The starting design is a helical minibinder of 84 residues that lays its first two helices across the β-strands of its target, a PilZ domain-containing protein from Bdellovibrionales.

Target sequence: MNKANSAFEDKGYFRRQYPRRAMKRKIGILCDGTYFVCESGEIGEGGMSIVTDYVLTEGHEVVVSFQVPGGDFVFLRGVVRSTQKKEGDHKVTHGLSFNQIAFSTKRQIRAFVSARTQSELN

Starting binder: SVKELISEIIDVLEDLLKKPVKPSKAKNSLRFAVWTLKNMPLSEEAREKIEKLEEIVEKVKDEETKKVILENLKEFIKILKKEL

Predicted complex (target, then binder):
């Protein structure tokens, strides 16, 4: 229904400020006094996606912690920006934007994203 | 860095001591802290306290049980500060 947009959006890097890479990691989430662990989808310097049964409220603050592959365990603050649920799927995907993050964490995320292999790009 | 992350967790824990919050919210903040710290390269002393805290956090149900765990939290914070 809407997957044709990925090819067209590759030309629109002004719309996505930072490149992203697929990341399948357990993410600790604290939001609105609720805690849970879920898996990530993709990550970049500006934010990440998470896949979860729990529906978060857009605009609300969130705290996340996880292992950057090849790096440290990190703690990030952010905001819930989007919610997507595919028909027939019991899980939802939330897009999170990061607030100002420590320089050392930004460098680790950038390094992880930059190490993307050619097969991942295909 | 590890030290920056530990400092952030200490701030979360100290806020629980300073600001009254509902038992369920306190429990969840503690669960988050435990999960985060369990994934860090900490001393054996800190790891032992994290394991103990993990066990008692699940028992927080009301203001009475919250008060008990918050008293234990003061010593735990002291141990975490040694990692800085």
């Amino acid at each position: 229904m809407n997957k044709a947009n990925s090819a067209f959006e590759d030309k629109g890097y002004f719309r996505r400020q930072y490149p992203r890479r697929a990341m399948k990691r357990k993410i600790g989430i604290l939001c609105d006094g609720t805690y849970f662990v879920c898996e990530s989808g993709e990550i970049g310097e500006g934010g990440m996606s998470i896949v979860t049964d729990y529906v978060l409220t857009e605009g609300h603050e969130v705290v996340v912690s996880f292992q950057v592959p090849g790096g440290d365990f990190v703690f990030l603050r952010g905001v819930v920006r989007s919610t997507q649920k595919k028909e027939g799927d019991h899980k939802v995907t939330h897009g999170l934007s990061f607030n100002q993050i420590a320089f050392s964490t930004k460098r680790q995320i950038r390094a992880f994203v930059s190490a993307r292999t050619q097969s991942e790009l295909n | 860095s590890v030290k920056e992350l530990i400092s952030e967790i200490i701030d979360v824990l100290e806020d629980l001591l300073k600001k009254p919050v509902k038992p369920s919210k306190a429990k969840n903040s503690l669960r988050f802290a435990v999960w985060t710290l369990k994934n860090m390269p900490l001393s054996e002393e800190a790891r032992e306290k994290i394991e103990k805290l993990e066990e008692i956090v699940e028992k927080v149900k009301d203001e009475e049980t919250k008060k008990v765990i918050l008293e234990n939290l003061k010593e735990f914070i002291k141990i975490l500060k040694k990692e800085l």

Helix 1 runs along target residues F73 to R77, while helix 2 sets F32 and W35 against the surface around target G28, Y35 and S65. All structures, and every gain, loss or neutral result, are computed estimates rather than measurements.

## Step 1: positions 5 and 8

The binder substitutions are L to T at position 5, which touches target F73, V74 and F75, and E to Q at position 8, which touches F75 and forms a salt bridge with R77. If the binder takes on both, its engagement will likely be greatly enhanced, and this variant becomes the running best. Both residues meet target F75, and T5 hydrogen-bonds to the F73 backbone. That bond may outweigh the lost salt bridge, though neither substitution is isolated.

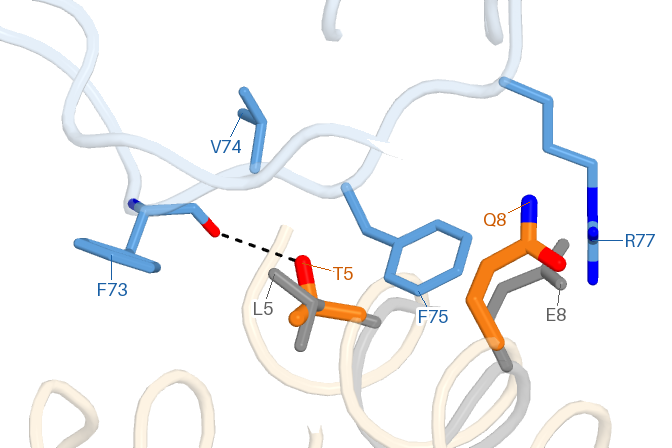
L to T at position 5 and E to Q at position 8, old side chains gray and new orange, with target F73, V74, F75 and R77 in blue. These views use one predicted model apiece and draw its polar contacts as dashes; a bond that most other predictions lack is treated as absent in the text.

## Step 2: positions 28 and 30

N to G at position 28 accompanies L to Y at position 30. The asparagine bonds to the target's G33 backbone and touches T34 and Y35; the leucine has no lasting target contact. Predicted affinity falls sharply. Glycine only grazes the target and tyrosine stays off it, so either lost contacts or a disturbed binder fold could be responsible.

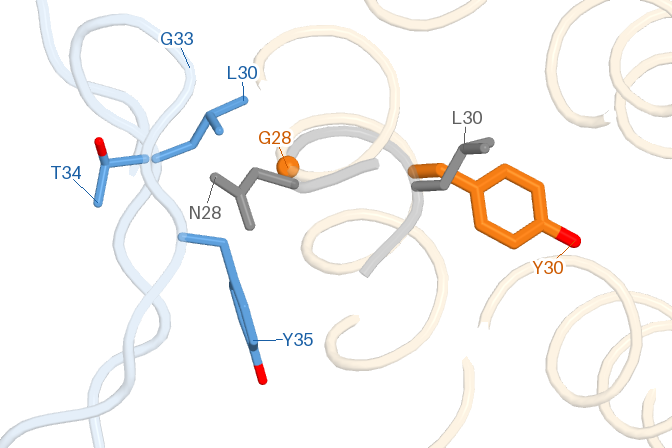
N to G at position 28 and L to Y at position 30, with target G33, T34 and Y35.

## Step 3: position 1

S to Y at position 1 replaces a residue whose backbone bonds to target D72. In the model, this variant behaves much like the running best and is set aside. Tyrosine rests against target D72 and S104, perhaps an even trade of bonding for packing.

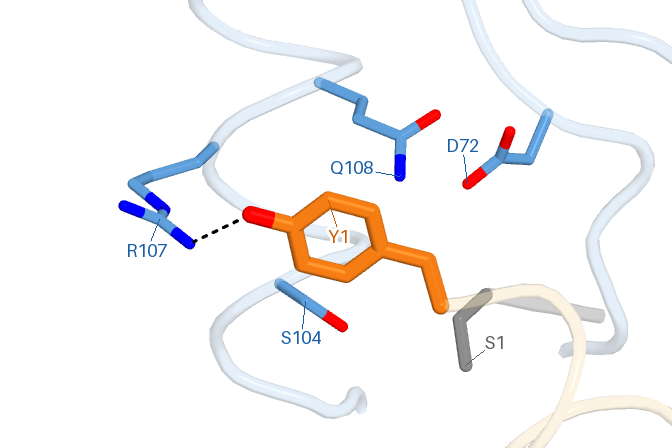
S to Y at position 1, with target D72 and S104.

## Step 4: positions 25 and 35

K to S at position 25, beside target G33, joins W to H at position 35, which covers target K26 to G28, Y35, V37 and F73. The modelled complex seems far more loosely bound. No reliable arrangement emerges; histidine plausibly covers too little of this broad patch, although the serine may contribute.

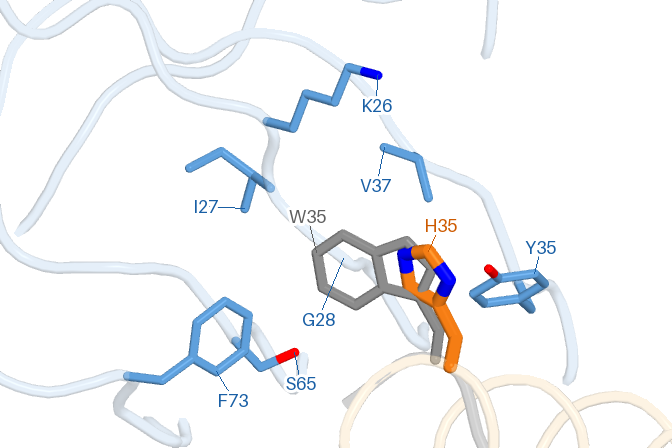
W to H at position 35, overlaid on the earlier pose, with target G28, Y35, V37 and F73.

## Step 5: positions 5 and 40

T to K at position 5 and M to S at position 40 replace residues that meet the backbone and surface of target F73, respectively. This binder is predicted to stick far worse than the running best. Its placement is uncertain, possibly because two holds on F73 change at once.

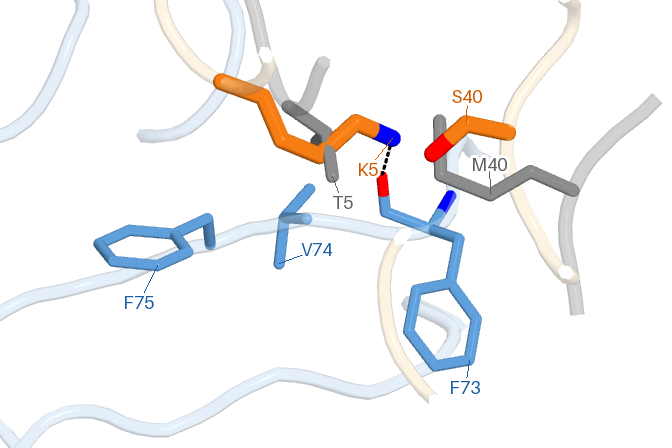
T to K at position 5 and M to S at position 40, with target F73 to F75.

## Step 6: positions 25 and 29

K to R at position 25, against target G33, comes with S to F at position 29, which grazes target L30. Engagement is expected to be impaired. Arginine still meets G33 and phenylalanine leans on L30, while binder W35 gains a hydrogen bond to target S65 and binder E4 loses one to target S104. The added bulk may shift how the binder sits.

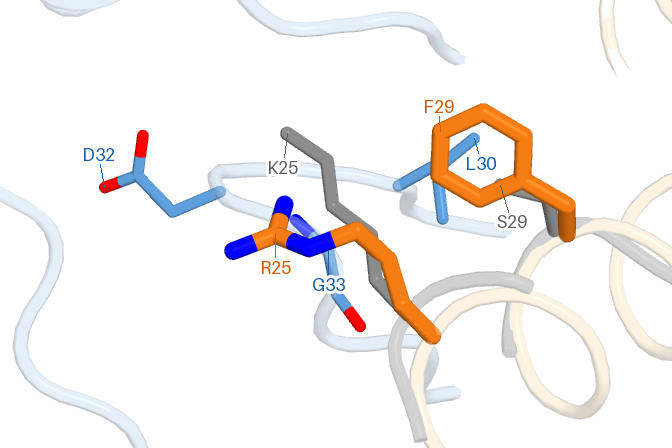
K to R at position 25 and S to F at position 29, with target L30, D32 and G33.

## Step 7: positions 8 and 36

Q to Y at position 8, against target F75, is paired with T to W at position 36, which bonds to target S65 and touches F73. Computed affinity falls steeply. The binder cannot be placed reliably; tryptophan may be too large for this site, though the tyrosine could share the blame.

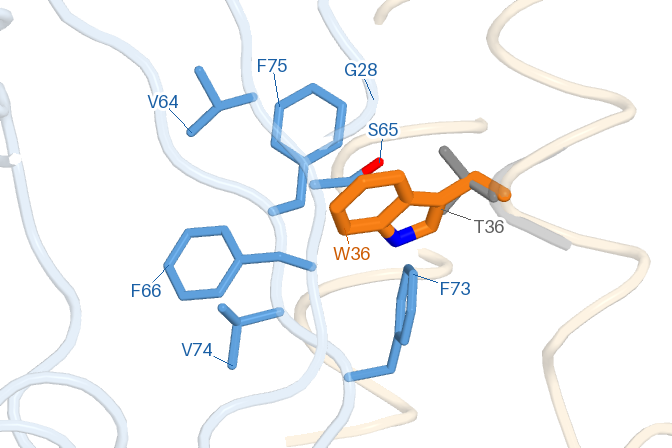
T to W at position 36, overlaid on the earlier pose, with target S65, F73 and F75.

## Step 8: positions 21 and 53

V to S at position 21, in a loop, and L to F at position 53, in helix 3, alter residues without steady target contact. The variant behaves as an improved binder in the model and becomes the running best. Neither new residue engages the target, so contacts do not explain the gain.

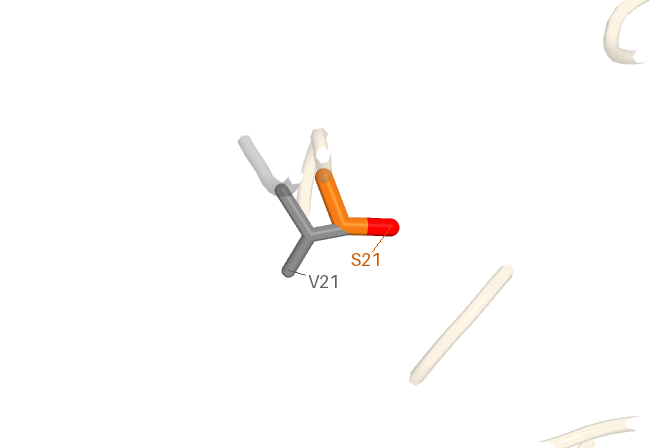
V to S at position 21, with no target residue close enough to draw.

## Step 9: position 28

N to R at position 28 replaces the asparagine lying against target G33, T34 and Y35. The modelled complex seems much more loosely bound. Arginine keeps the G33 backbone bond, but binder T5 loses its bond to target F73, suggesting that the long side chain displaces the binder.

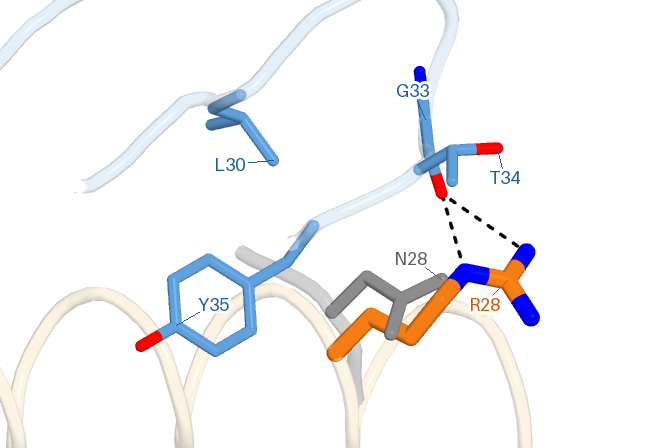
N to R at position 28, with target G33, T34 and Y35.

## Step 10: positions 28 and 36

N to G at position 28 and T to I at position 36 replace the hydrogen-bond partners of target G33 and S65. This binder is predicted to stick far worse than the running best. No dependable pose results; the larger isoleucine may crowd S65, though its effect is not isolated.

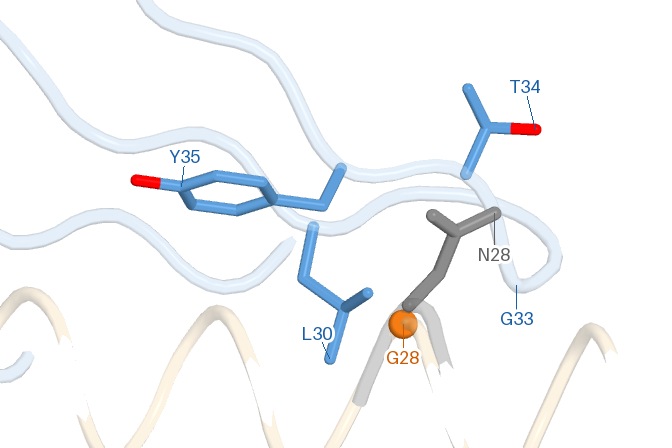
N to G at position 28, with target G33, T34 and Y35.

## Step 11: position 12

V to F at position 12 enlarges a helix 1 residue touching target F75. Engagement is expected to be enhanced, and the substitution is carried forward. The ring reaches target L30 as well as F75, probably filling hydrophobic space between them. Binder Q8 gains a bond to the F75 backbone and binder T5 meets target V74, while binder N28 leaves target T34.

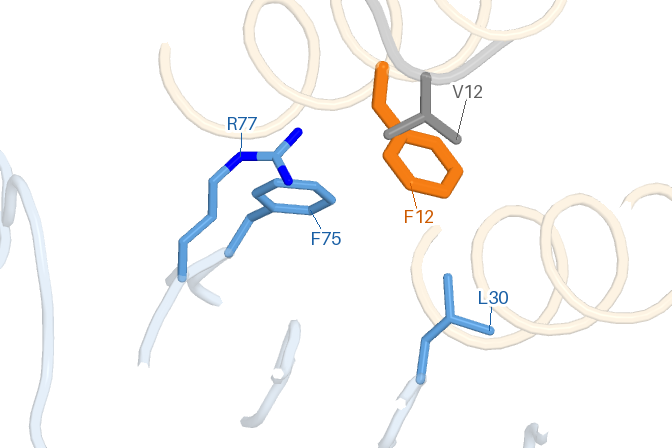
V to F at position 12, with target L30, F75 and R77.

## Step 12: positions 28 and 32

N to T at position 28, against target G33 and Y35, accompanies F to W at position 32, nestled among target G28 to L30, Y35, V63 to S65 and F75. Predicted affinity falls sharply. Threonine keeps the G33 bond but leaves Y35; tryptophan bonds to the target's G28 backbone but leaves V64. The larger ring may fit poorly despite its new bond.

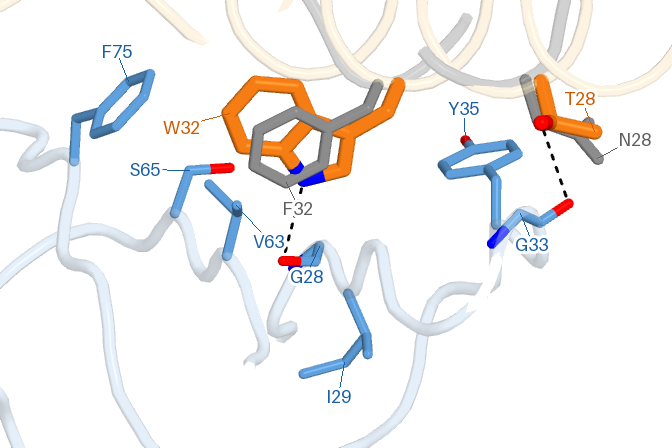
N to T at position 28 and F to W at position 32, with target G28, G33, Y35 and F75.

## Step 13: position 2

V to H at position 2 changes a residue that only brushes target D72. The modelled variant behaves about like the running best, which is retained. Histidine is equally peripheral, probably explaining the indifference.

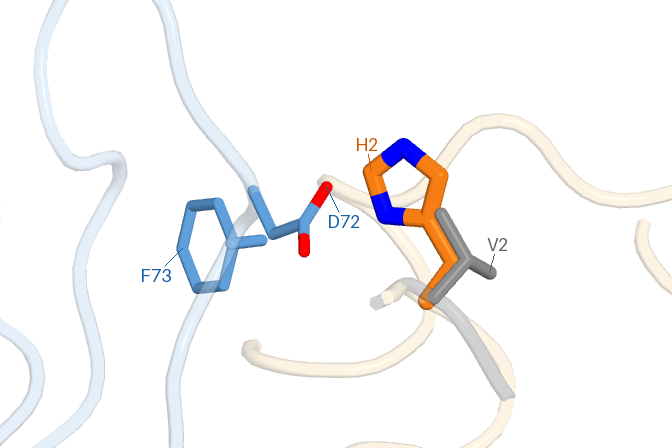
V to H at position 2, with target D72 and F73.

## Step 14: positions 1 and 36

S to N at position 1 and T to A at position 36 replace residues bonded to target D72 and S65. The modelled complex seems about as tightly bound, and neither is kept. The backbone bond to D72 persists, while alanine trades S65 and F73 for target F75 and binder Q8 loses its hydrogen bond. Small size at position 36 therefore appears more important than the hydroxyl.

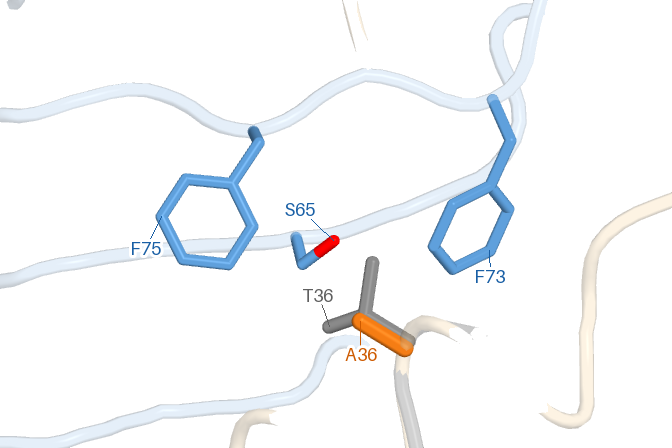
T to A at position 36, with target S65, F73 and F75.

## Step 15: positions 12 and 32

F to W at position 12 and F to L at position 32 change two rings that share target L30 and F75. This binder is predicted to stick worse than the running best. Tryptophan keeps both contacts, but leucine loses target I29, L30, V64 and S65, and binder Q8 leaves F75. An underfilled central site is a plausible cause.

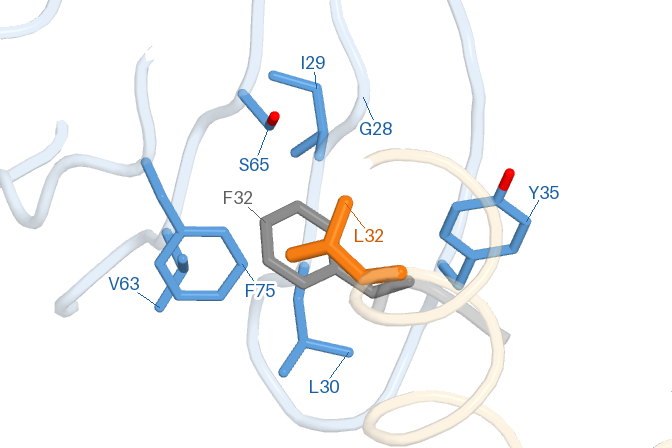
F to L at position 32, with target G28, L30, V63 and F75.

## Step 16: positions 1 and 29

S to Y at position 1, bonded to target D72, joins S to F at position 29, just reaching target L30. Engagement is expected to be impaired. Tyrosine merely skims target D72 and S104, while phenylalanine presses on L30. Since the tyrosine alone is neutral in step 3, bulk at position 29 is the likelier cause.

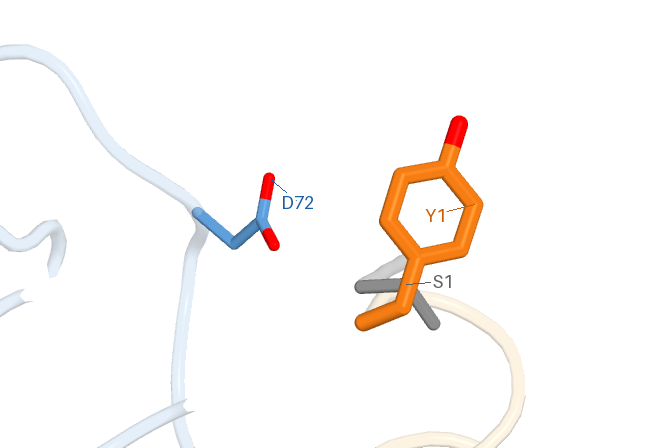
S to Y at position 1, with target D72.

## Step 17: positions 8 and 28

Q to I at position 8 and N to A at position 28 replace side chains bonded to the target backbone at F75 and G33. Predicted affinity stays roughly level, and the running best stands. Isoleucine touches target F75 and alanine target T34. The lost bonds may be worth little because water can satisfy the same groups.

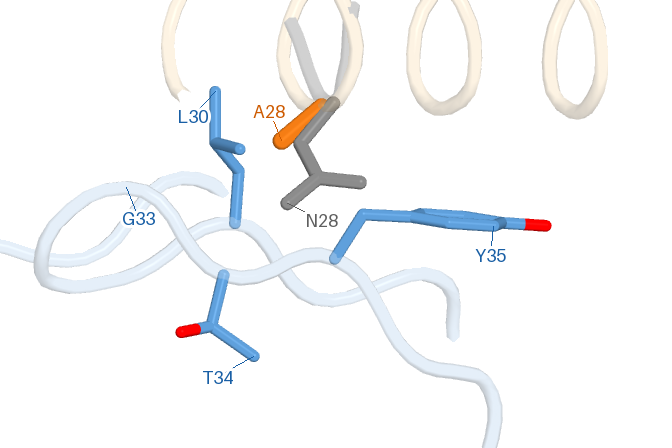
N to A at position 28, with target G33, T34 and Y35.

## Step 18: positions 28 and 31

N to G at position 28 and R to K at position 31 alter two neighbours of target Y35. In the model, the variant is about equivalent to the running best and is not adopted. Lysine retains that contact while glycine scarcely reaches the target, suggesting that the partner substitutions drive the losses in steps 2 and 10, although the backgrounds differ.

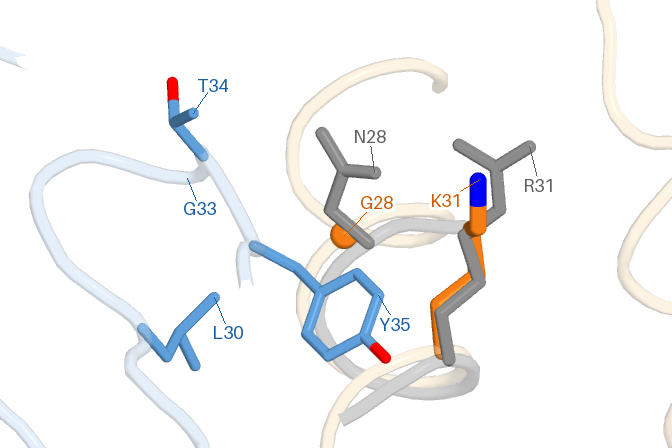
N to G at position 28 and R to K at position 31, with target G33 and Y35.

## Step 19: positions 28 and 29

N to G at position 28, against target G33 and Y35, is combined with S to F at position 29, near target L30. The modelled complex seems more loosely bound. Glycine makes only glancing contacts and phenylalanine again lies on L30. Every variant with this phenylalanine fares worse, which implicates it without isolating it.

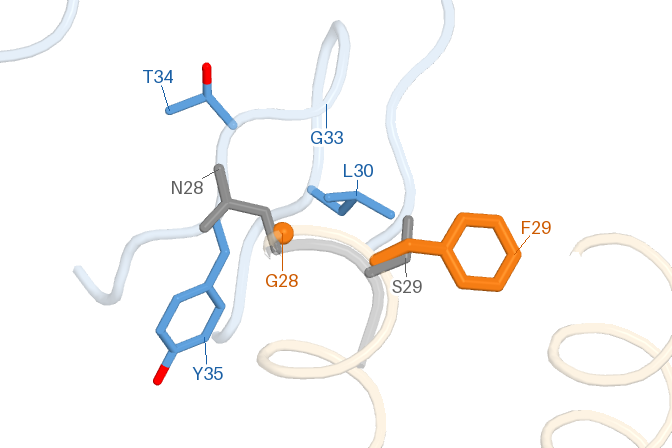
N to G at position 28 and S to F at position 29, with target L30, G33 and Y35.

## The resulting design

The overall best is the variant from step 11: SVKETISQIIDFLEDLLKKPSKPSKAKNSLRFAVWTLKNMPLSEEAREKIEKFEEIVEKVKDEETKKVILENLKEFIKILKKEL

It carries T5, Q8, F12, S21 and F53, and is predicted to bind far better than the start, with a confidently modelled interface.

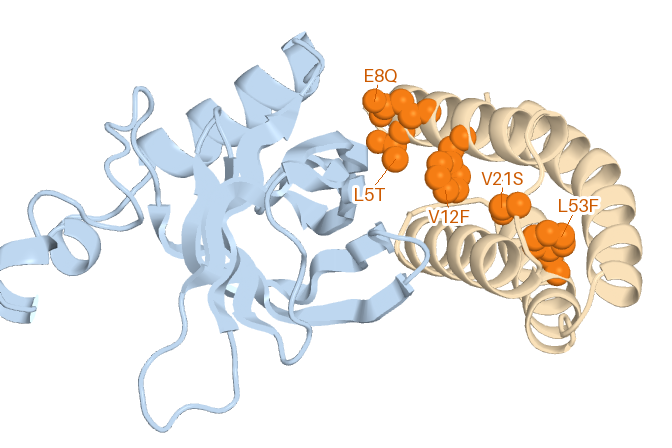
The final complex, target pale blue and binder pale orange, with side chains that differ from the start as orange spheres.

The predictions favor an aromatic centre on the binder: F32 and W35 over the strands around target G28, and F12 spanning target L30 and F75. Binder I9, N39 and M40 extend the packing over target F75 and F73. The binder pair T5 and Q8, which reach the target's backbone, is favored, as is the pair S21 and F53 away from the interface.

Binder positions 28 and 36 appear to need compact side chains more than hydrogen bonds, while positions 1 and 2 tolerate the changes tried. The predictions argue against arginine at position 28 and, on the evidence of paired substitutions only, against added bulk at 29 or 36 and against resizing the rings at 32 and 35.